# Mutating a nanobody against a DUF695 protein

The target is a DUF695 domain-containing protein from Planctomycetaceae.

Target sequence: MSADQEGRWTIAAGEEDGHPLLFRIRQGLPDGVLKMQYPKLISVYWPYEGDLQDEDNDVNDQHTAFEETVAPLDSRDLSFLMLVITGGGRKEWHYYTQDESKWVDSLNELLADSPDYPLEIEVAPDPEWNLYEDVMQGITGLD

Starting nanobody, numbered sequentially along the chain: QVQLQESGGGLVQAGGSLRLSCAASGNDFKYFSRGWYRQAPGKEREFVAAISPGGRTDYADSVKGRFTISRDNAKNTVYLQMNSLKPEDTAVYYCASVSTLYWGQGTQVTVSS

Predicted starting complex, target first:
Amino acid sequence: MSADQEGRWTIAAGEEDGHPLLFRIRQGLPDGVLKMQYPKLISVYWPYEGDLQDEDNDVNDQHTAFEETVAPLDSRDLSFLMLVITGGGRKEWHYYTQDESKWVDSLNELLADSPDYPLEIEVAPDPEWNLYEDVMQGITGLD
Amino acid sequence: QVQLQESGGGLVQAGGSLRLSCAASGNDFKYFSRGWYRQAPGKEREFVAAISPGGRTDYADSVKGRFTISRDNAKNTVYLQMNSLKPEDTAVYYCASVSTLYWGQGTQVTVSS
């Protein structure tokens, strides 16, 4: 477990094109940590087939195994996991990092003995945390 | 520490073919989309082709049916097969990795009429 896994998470339900979405969003950073120190957004996508709730559910077990294996990516000297979205045929994990090269090296080391998961990873500058803030605003507007 | 190295450019007659390669070092990019862009003199850099980790491809309309992007994850390399080349394809070709955050130095492709 990362020392920085402590945090308040909000769970919210939504919908996109008739498909249910589940949002898990982290409610901020530890004291003394500034968003501007983590200006790179890394988005991990895992497309899946079928309905996770209606199948013999080895995809959910694989998602859980992946999450447990890569938990050390969430640490103050590397990155914070801020947003997880599930539904519409994929699961998404969104990290903000200081250094995408170090993040990728760490991911490869952590997954070295894992199956080849069907991941697709994107990296983009997001120094103002627009993705996170847009989702947070949408969730606070749901009631 | 991430380095992208293009190769395979050169001078070719219209209607000819070239195969570009882009080898990456410093990180393994098997989980990342890879792509090709080009820039002709006096023009902005434009998208040419991209390939996802799962093998889905996308092409600019100007190259569809003539160019084919592919990848070899074991070699950490992406390729662009360019067929039926036209003088309008003359440009410096750049590979991109990690969602266009990393660019190679570029390789010149010149298509003479």

All structures and binding effects here were computed and should not be read as experimental findings.

## CDR3 and the target's helix

The first mutant was Y102P, in the nanobody's CDR3, where the tyrosine had packed against the target's helical residue E100 and hydrogen-bonded to it. Predicted engagement of the target waned, and the starting design stayed in place. The mutant had no reliable pose to inspect. Proline lacks tyrosine's reach and restricts the backbone, and either could have unsettled this contact.

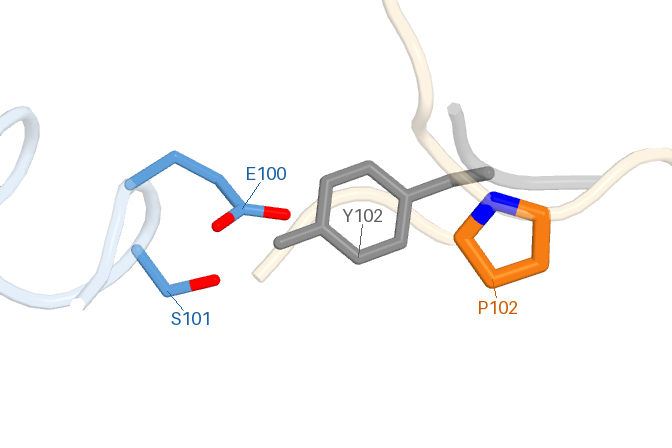
Y102P beside target residues E100 and S101, with the old side chain in gray, the new one in orange and the target's residues in blue. These views use one predicted model apiece and draw its polar contacts as dashes; some don't hold up in repeat predictions, and the text doesn't count them.

## The CDR loops along the helix and strand

The next mutant combined D28T/S52R/T100N, one mutation in each CDR. D28 had grazed the target's V104 and N108, S52 had brushed its E120, and T100 had no lasting contact. Modelled binding was stronger, and this became the best design so far.

The pose shifted. T28 packed against the target's L107 and N108, R52 formed a salt bridge with its E122, and N100 still had no steady partner. The nanobody's L101 also settled against E100, while its R56 lost a salt bridge to E120. Removing a negative charge and adding a positive one plausibly suited this acidic target, but no single mutation could be credited.

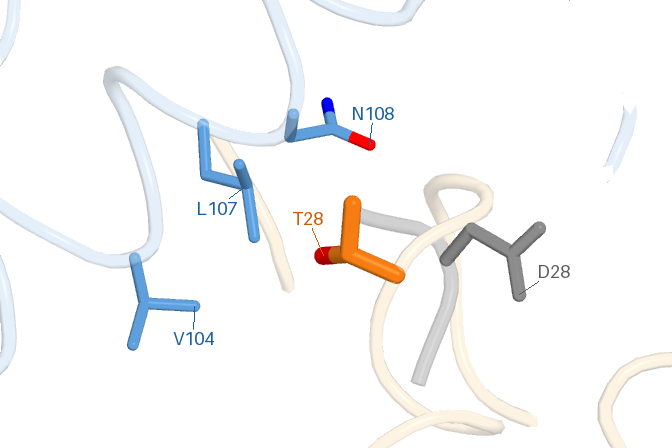
D28T near target residues V104, L107 and N108, with the old binder laid onto the new pose.

G26H added a side chain at a CDR1 position that had made no persistent contact with the target. It appeared to leave predicted affinity higher, and was carried forward. H26 hydrogen-bonded to D105 and packed against N108 on the target's helix, and the nearby T28 picked up the target's L111. Histidine offers both a hydrogen-bond donor and a flat ring, a likely match for this polar patch.

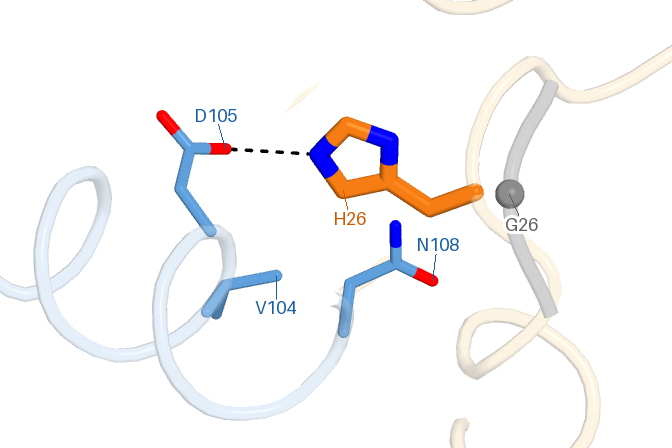
G26H with target residues V104, D105 and N108.

## CDR1 against the target's I121

F32I replaced a CDR1 phenylalanine that had rested on I121, in a strand of the target. Introducing it sharply decreased predicted affinity, so F32 stayed. No dependable pose emerged. Both residues are hydrophobic, which suggests that shape mattered: the shorter, branched isoleucine may not have filled the space occupied by the ring.

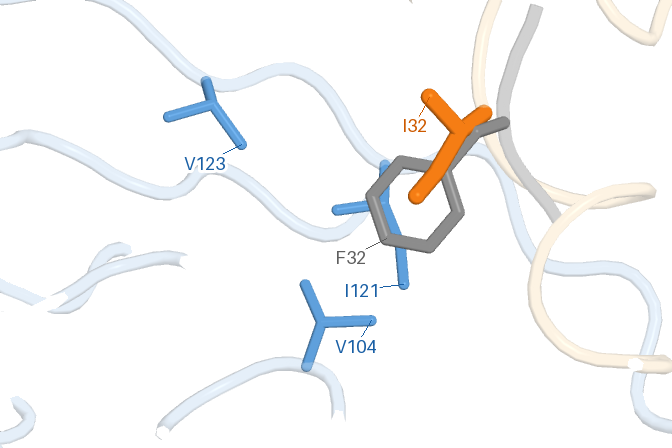
F32I with target residues V104, I121 and V123.

Y31Q/F32W/G54R changed CDR1 and CDR2 together. Y31 had packed against the target's L119 and I121, hydrogen-bonded to the backbone of Y117, and made a backbone-to-backbone hydrogen bond with I121. F32 had also leaned on I121, while G54 had only skimmed the target's E120.

Computed engagement fell steeply, and the mutant was dropped. It could not be placed on the target with confidence. Losing one aromatic ring and enlarging its neighbour may have disrupted the packing around I121, although the effects of the three mutations could not be separated.

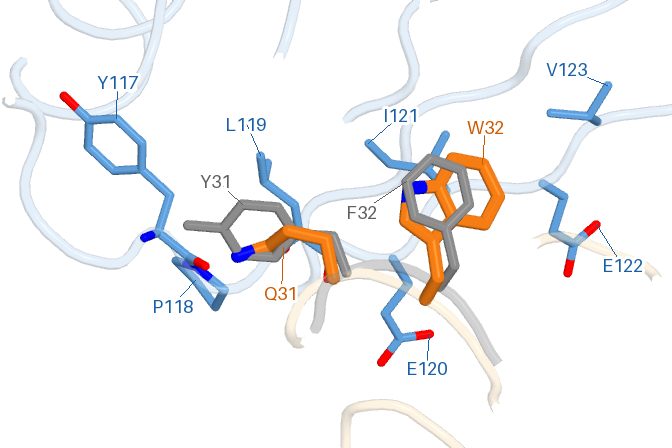
Y31Q and F32W beside target residues Y117 through V123, with the mutant laid onto the earlier design's pose.

Y31H changed only the tyrosine that had lain against the target's L119 and I121 and bonded to the Y117 backbone. Predicted binding was much weaker than that of the best design so far, and Y31 was retained.

H31 preserved the packing partners and the backbone bond to I121, but hydrogen-bonded to the backbone of L119 instead of Y117. The nanobody's T28 also lost its packing on L111 and its backbone bond to N108. A smaller, more polar ring probably fitted this hydrophobic site less well and could not reach as far into the target's loop.

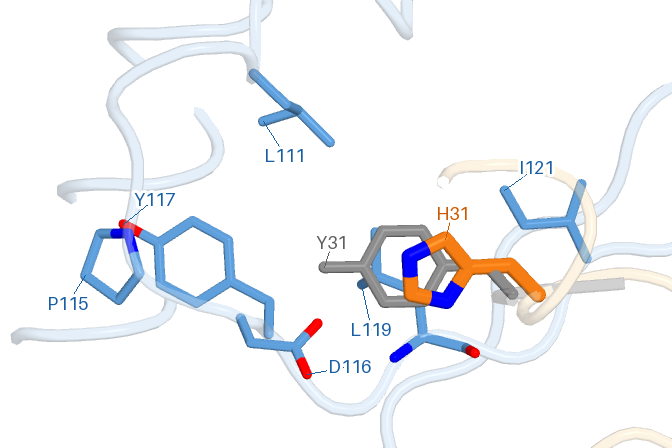
Y31H with target residues L111, P115, D116, Y117, L119 and I121.

F32K/V98A/L101N altered the ring on the target's I121 along with two CDR3 residues: V98, which had lightly touched the target's V104 and V123, and L101, which had packed against its E100. The combination seemed to leave computed affinity far lower, and it was discarded. The pose was too uncertain to read. Each mutation removed hydrophobic surface, and lysine may have brought a charge into a nonpolar site, but their individual costs remained unknown.

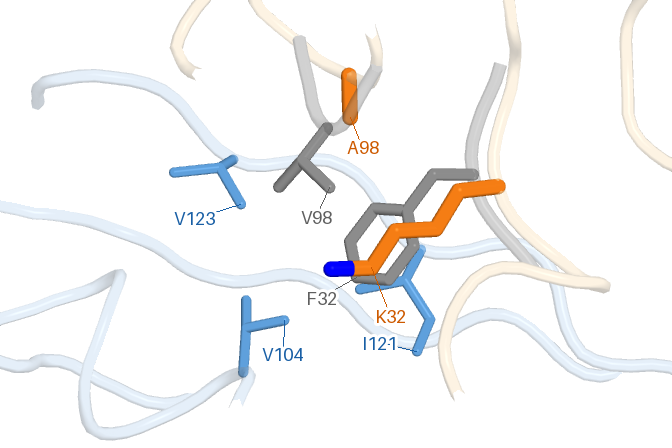
F32K and V98A near target residues V104, I121 and V123, with the mutant laid onto the earlier design's pose.

## CDR2 near the target's P47 and P118

G54L put a side chain on the CDR2 glycine that had made only glancing contact with the target's E120. Introducing it greatly increased predicted affinity, giving a new best design so far.

L54 packed against the target's P47 and P118, and R52 gained packing on E120, although T28 let go of L111 and its backbone bond to N108. Proline rings present nonpolar surfaces, so leucine probably covered a patch that glycine had left exposed.

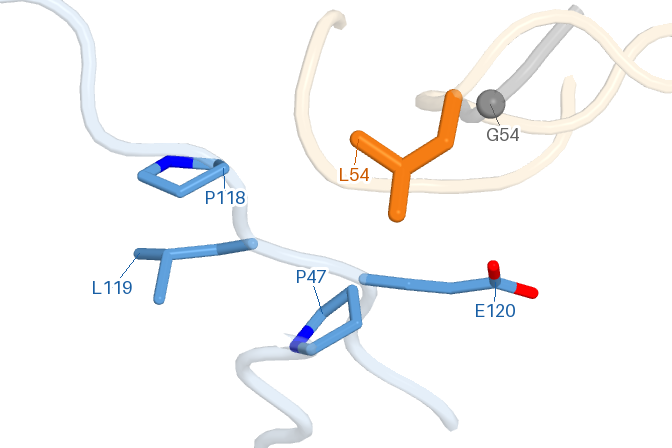
G54L with target residues P47, P118, L119 and E120.

L54R then exchanged that leucine, seated on both target prolines, for arginine. Modelled engagement declined, and leucine was kept. R54 still packed against P47 but no longer against P118, and the nanobody's Y102 lost a hydrogen bond to the target's S101. Even on an acidic target, this spot seemed to prefer a compact hydrophobic group to a long, positively charged one.

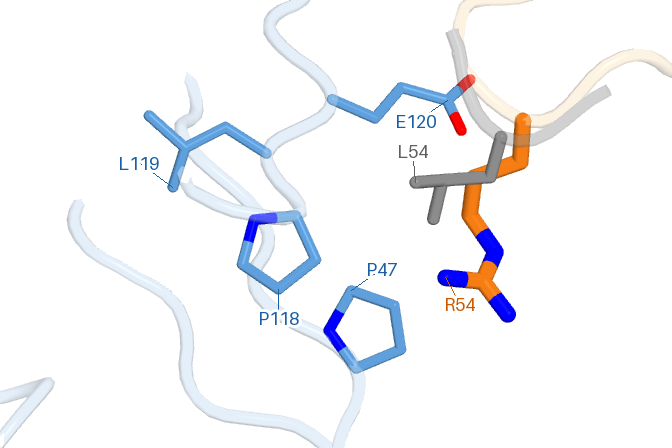
L54R with target residues P47, P118, L119 and E120.

## Contacts in CDR3 and CDR1

Y102F removed the hydroxyl from the CDR3 tyrosine, which in the best design so far packed against the target's S101 and hydrogen-bonded to it. Predicted binding was on par with that design, so Y102 stayed. F102 kept the packing without the hydrogen bond. Taken with the earlier proline mutant, this suggested that the ring, or the backbone shape it allowed, mattered more than the hydroxyl.

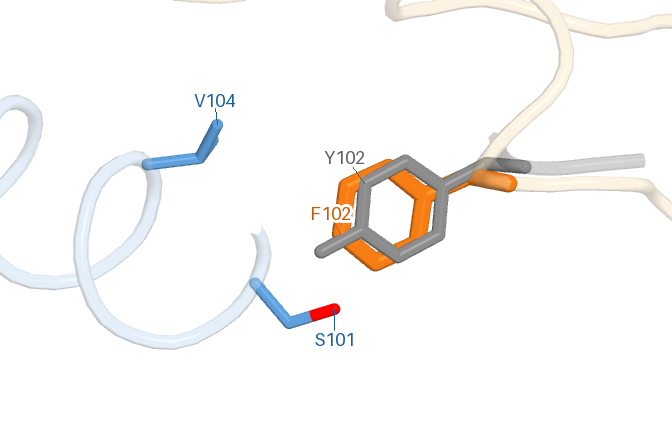
Y102F with target residues S101 and V104.

Y31D placed aspartate where the CDR1 tyrosine had covered the target's L119 and I121 and reached the backbone of Y117. It appeared to leave predicted affinity much lower and was not adopted. There was no trustworthy pose. Aspartate would give up most of the packing surface and bring a negative charge near the target's D116. As with histidine, a smaller, more polar residue seemed a poor substitute here.

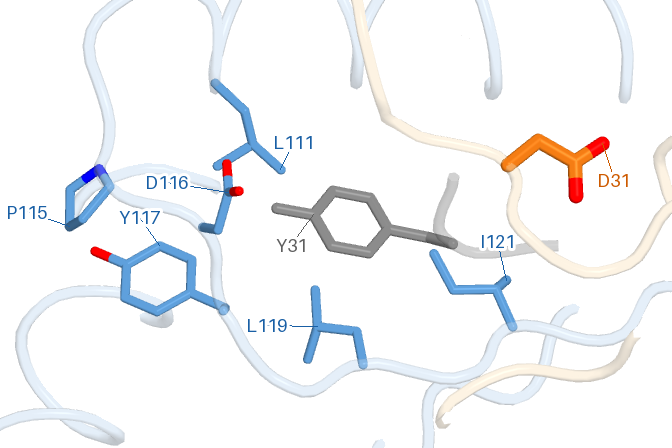
Y31D near target residues L111, P115, D116, Y117, L119 and I121, with the mutant laid onto the earlier design's pose.

L101I swapped the CDR3 leucine lying against the target's E100 for its isomer. Introducing it left computed affinity essentially unchanged, and L101 remained. I101 packed against both E100 and the target's V123, but the added contact brought no clear benefit. This position apparently tolerated either hydrophobic shape.

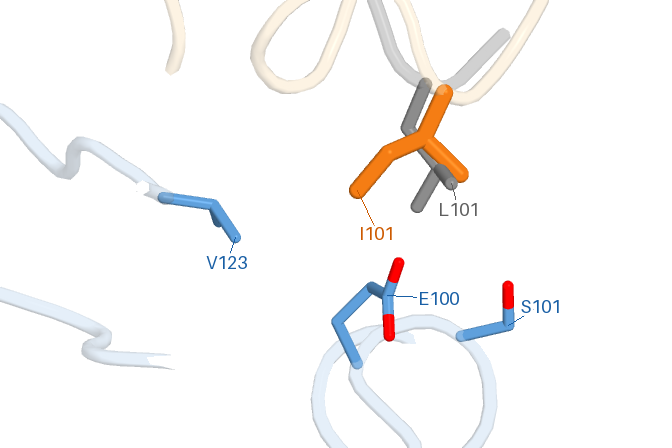
L101I with target residues E100, S101 and V123.

H26G took away the CDR1 histidine, which had been hydrogen-bonding to the target's D105 and packing against D105 and N108. Predicted engagement weakened, so histidine stayed. G26 merely brushed N108, and the bond to D105 was gone. This mirrored the earlier G26H result and supported the idea that the side chain itself helped hold the helix.

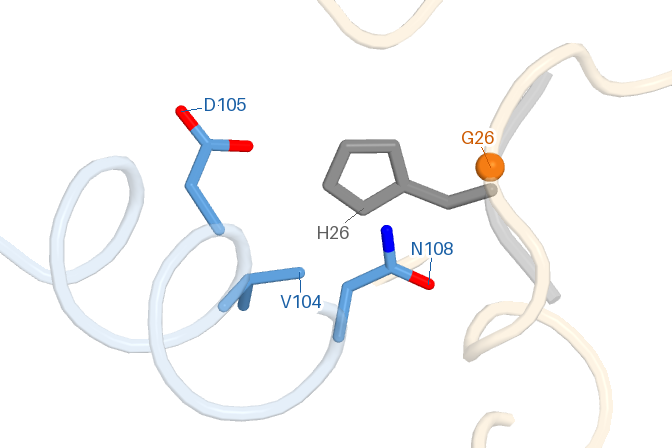
H26G with target residues V104, D105 and N108.

F29L changed a CDR1 phenylalanine that had scarcely contacted the target's V104. Modelled binding was stronger, and the mutant became the best design so far.

L29 was just as marginal at V104, so its own contacts did not explain the gain. Elsewhere, the backbone of the nanobody's framework residue Q1 hydrogen-bonded to the target's D105, and T28 recovered its packing on L111 and backbone bond to N108. The smaller side chain may have let CDR1 settle better along the helix.

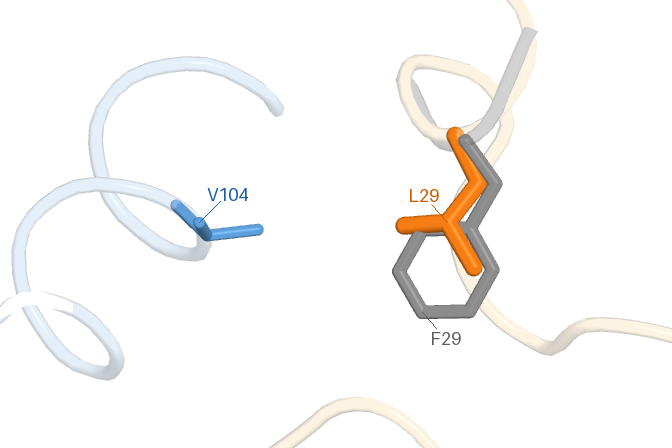
F29L with target residue V104.

## CDR2 at the target's E120

P53Y replaced the CDR2 proline that had packed against the target's E120. It seemed to leave predicted affinity lower, and P53 was kept.

Y53 skimmed the target from D116 to E120 without packing firmly. L54 gained packing and a backbone hydrogen bond with E120, but the nanobody lost Q1's bond to D105, Y31's packing on L111 and Y102's packing on S101. The bulky ring, or the loss of proline's rigidity, may have nudged the binder away from the helix.

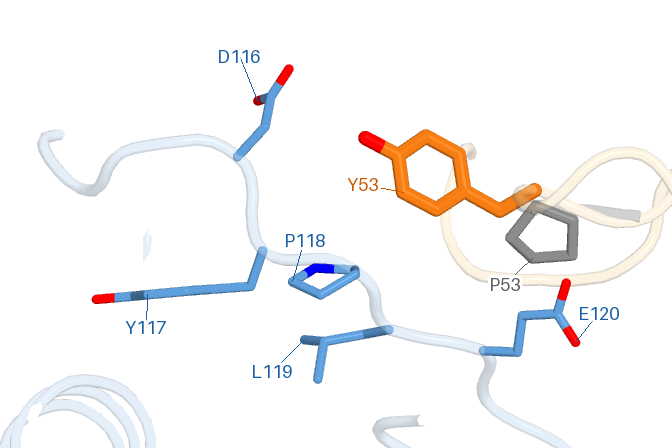
P53Y with target residues D116, Y117, P118, L119 and E120.

## The resulting design

The best design overall was the F29L mutant, carrying G26H/D28T/F29L/S52R/G54L/T100N. It was predicted to bind far better than the starting nanobody, with a confidently modelled interface.

Final sequence: QVQLQESGGGLVQAGGSLRLSCAASHNTLKYFSRGWYRQAPGKEREFVAAIRPLGRTDYADSVKGRFTISRDNAKNTVYLQMNSLKPEDTAVYYCASVSNLYWGQGTQVTVSS

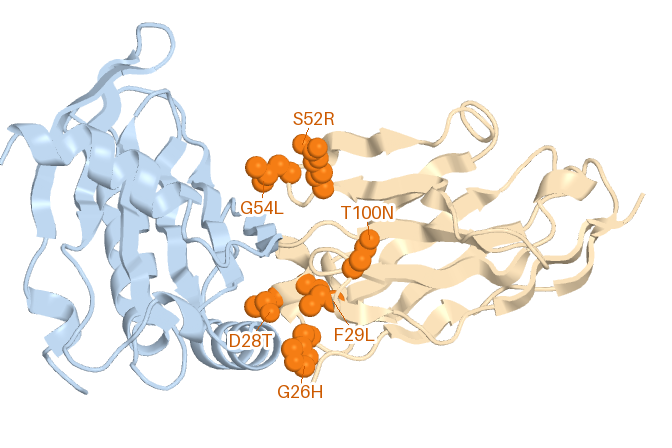
The whole final complex, with the target in pale blue, the binder in pale orange and the side chains that differ from the start as orange spheres.

## What this target wants from a binder

The predictions favored an aromatic pair at the heart of CDR1: Y31 against the target's L111, L119 and I121, reaching the Y117 backbone, and F32 against V104 and I121. Every mutant that changed either fared much worse. Along the target's helix, they favored histidine at binder position 26 to pair with D105, and leucine over phenylalanine at 29. T28 on the helix, K30 paired with the target's D116, R52 beside E120 and S99 bonded to the V123 backbone also contributed contacts, though none was tested alone.

In CDR2, the predictions favored proline at 53 and a hydrophobic leucine at 54 to cover the target's P47 and P118. CDR3 was more forgiving, accepting leucine or isoleucine at 101 and tyrosine or phenylalanine at 102. The changes to avoid, on these predictions, were smaller polar residues at 31, isoleucine at 32, glycine at 26, tyrosine at 53, glycine or arginine at 54, and proline at 102.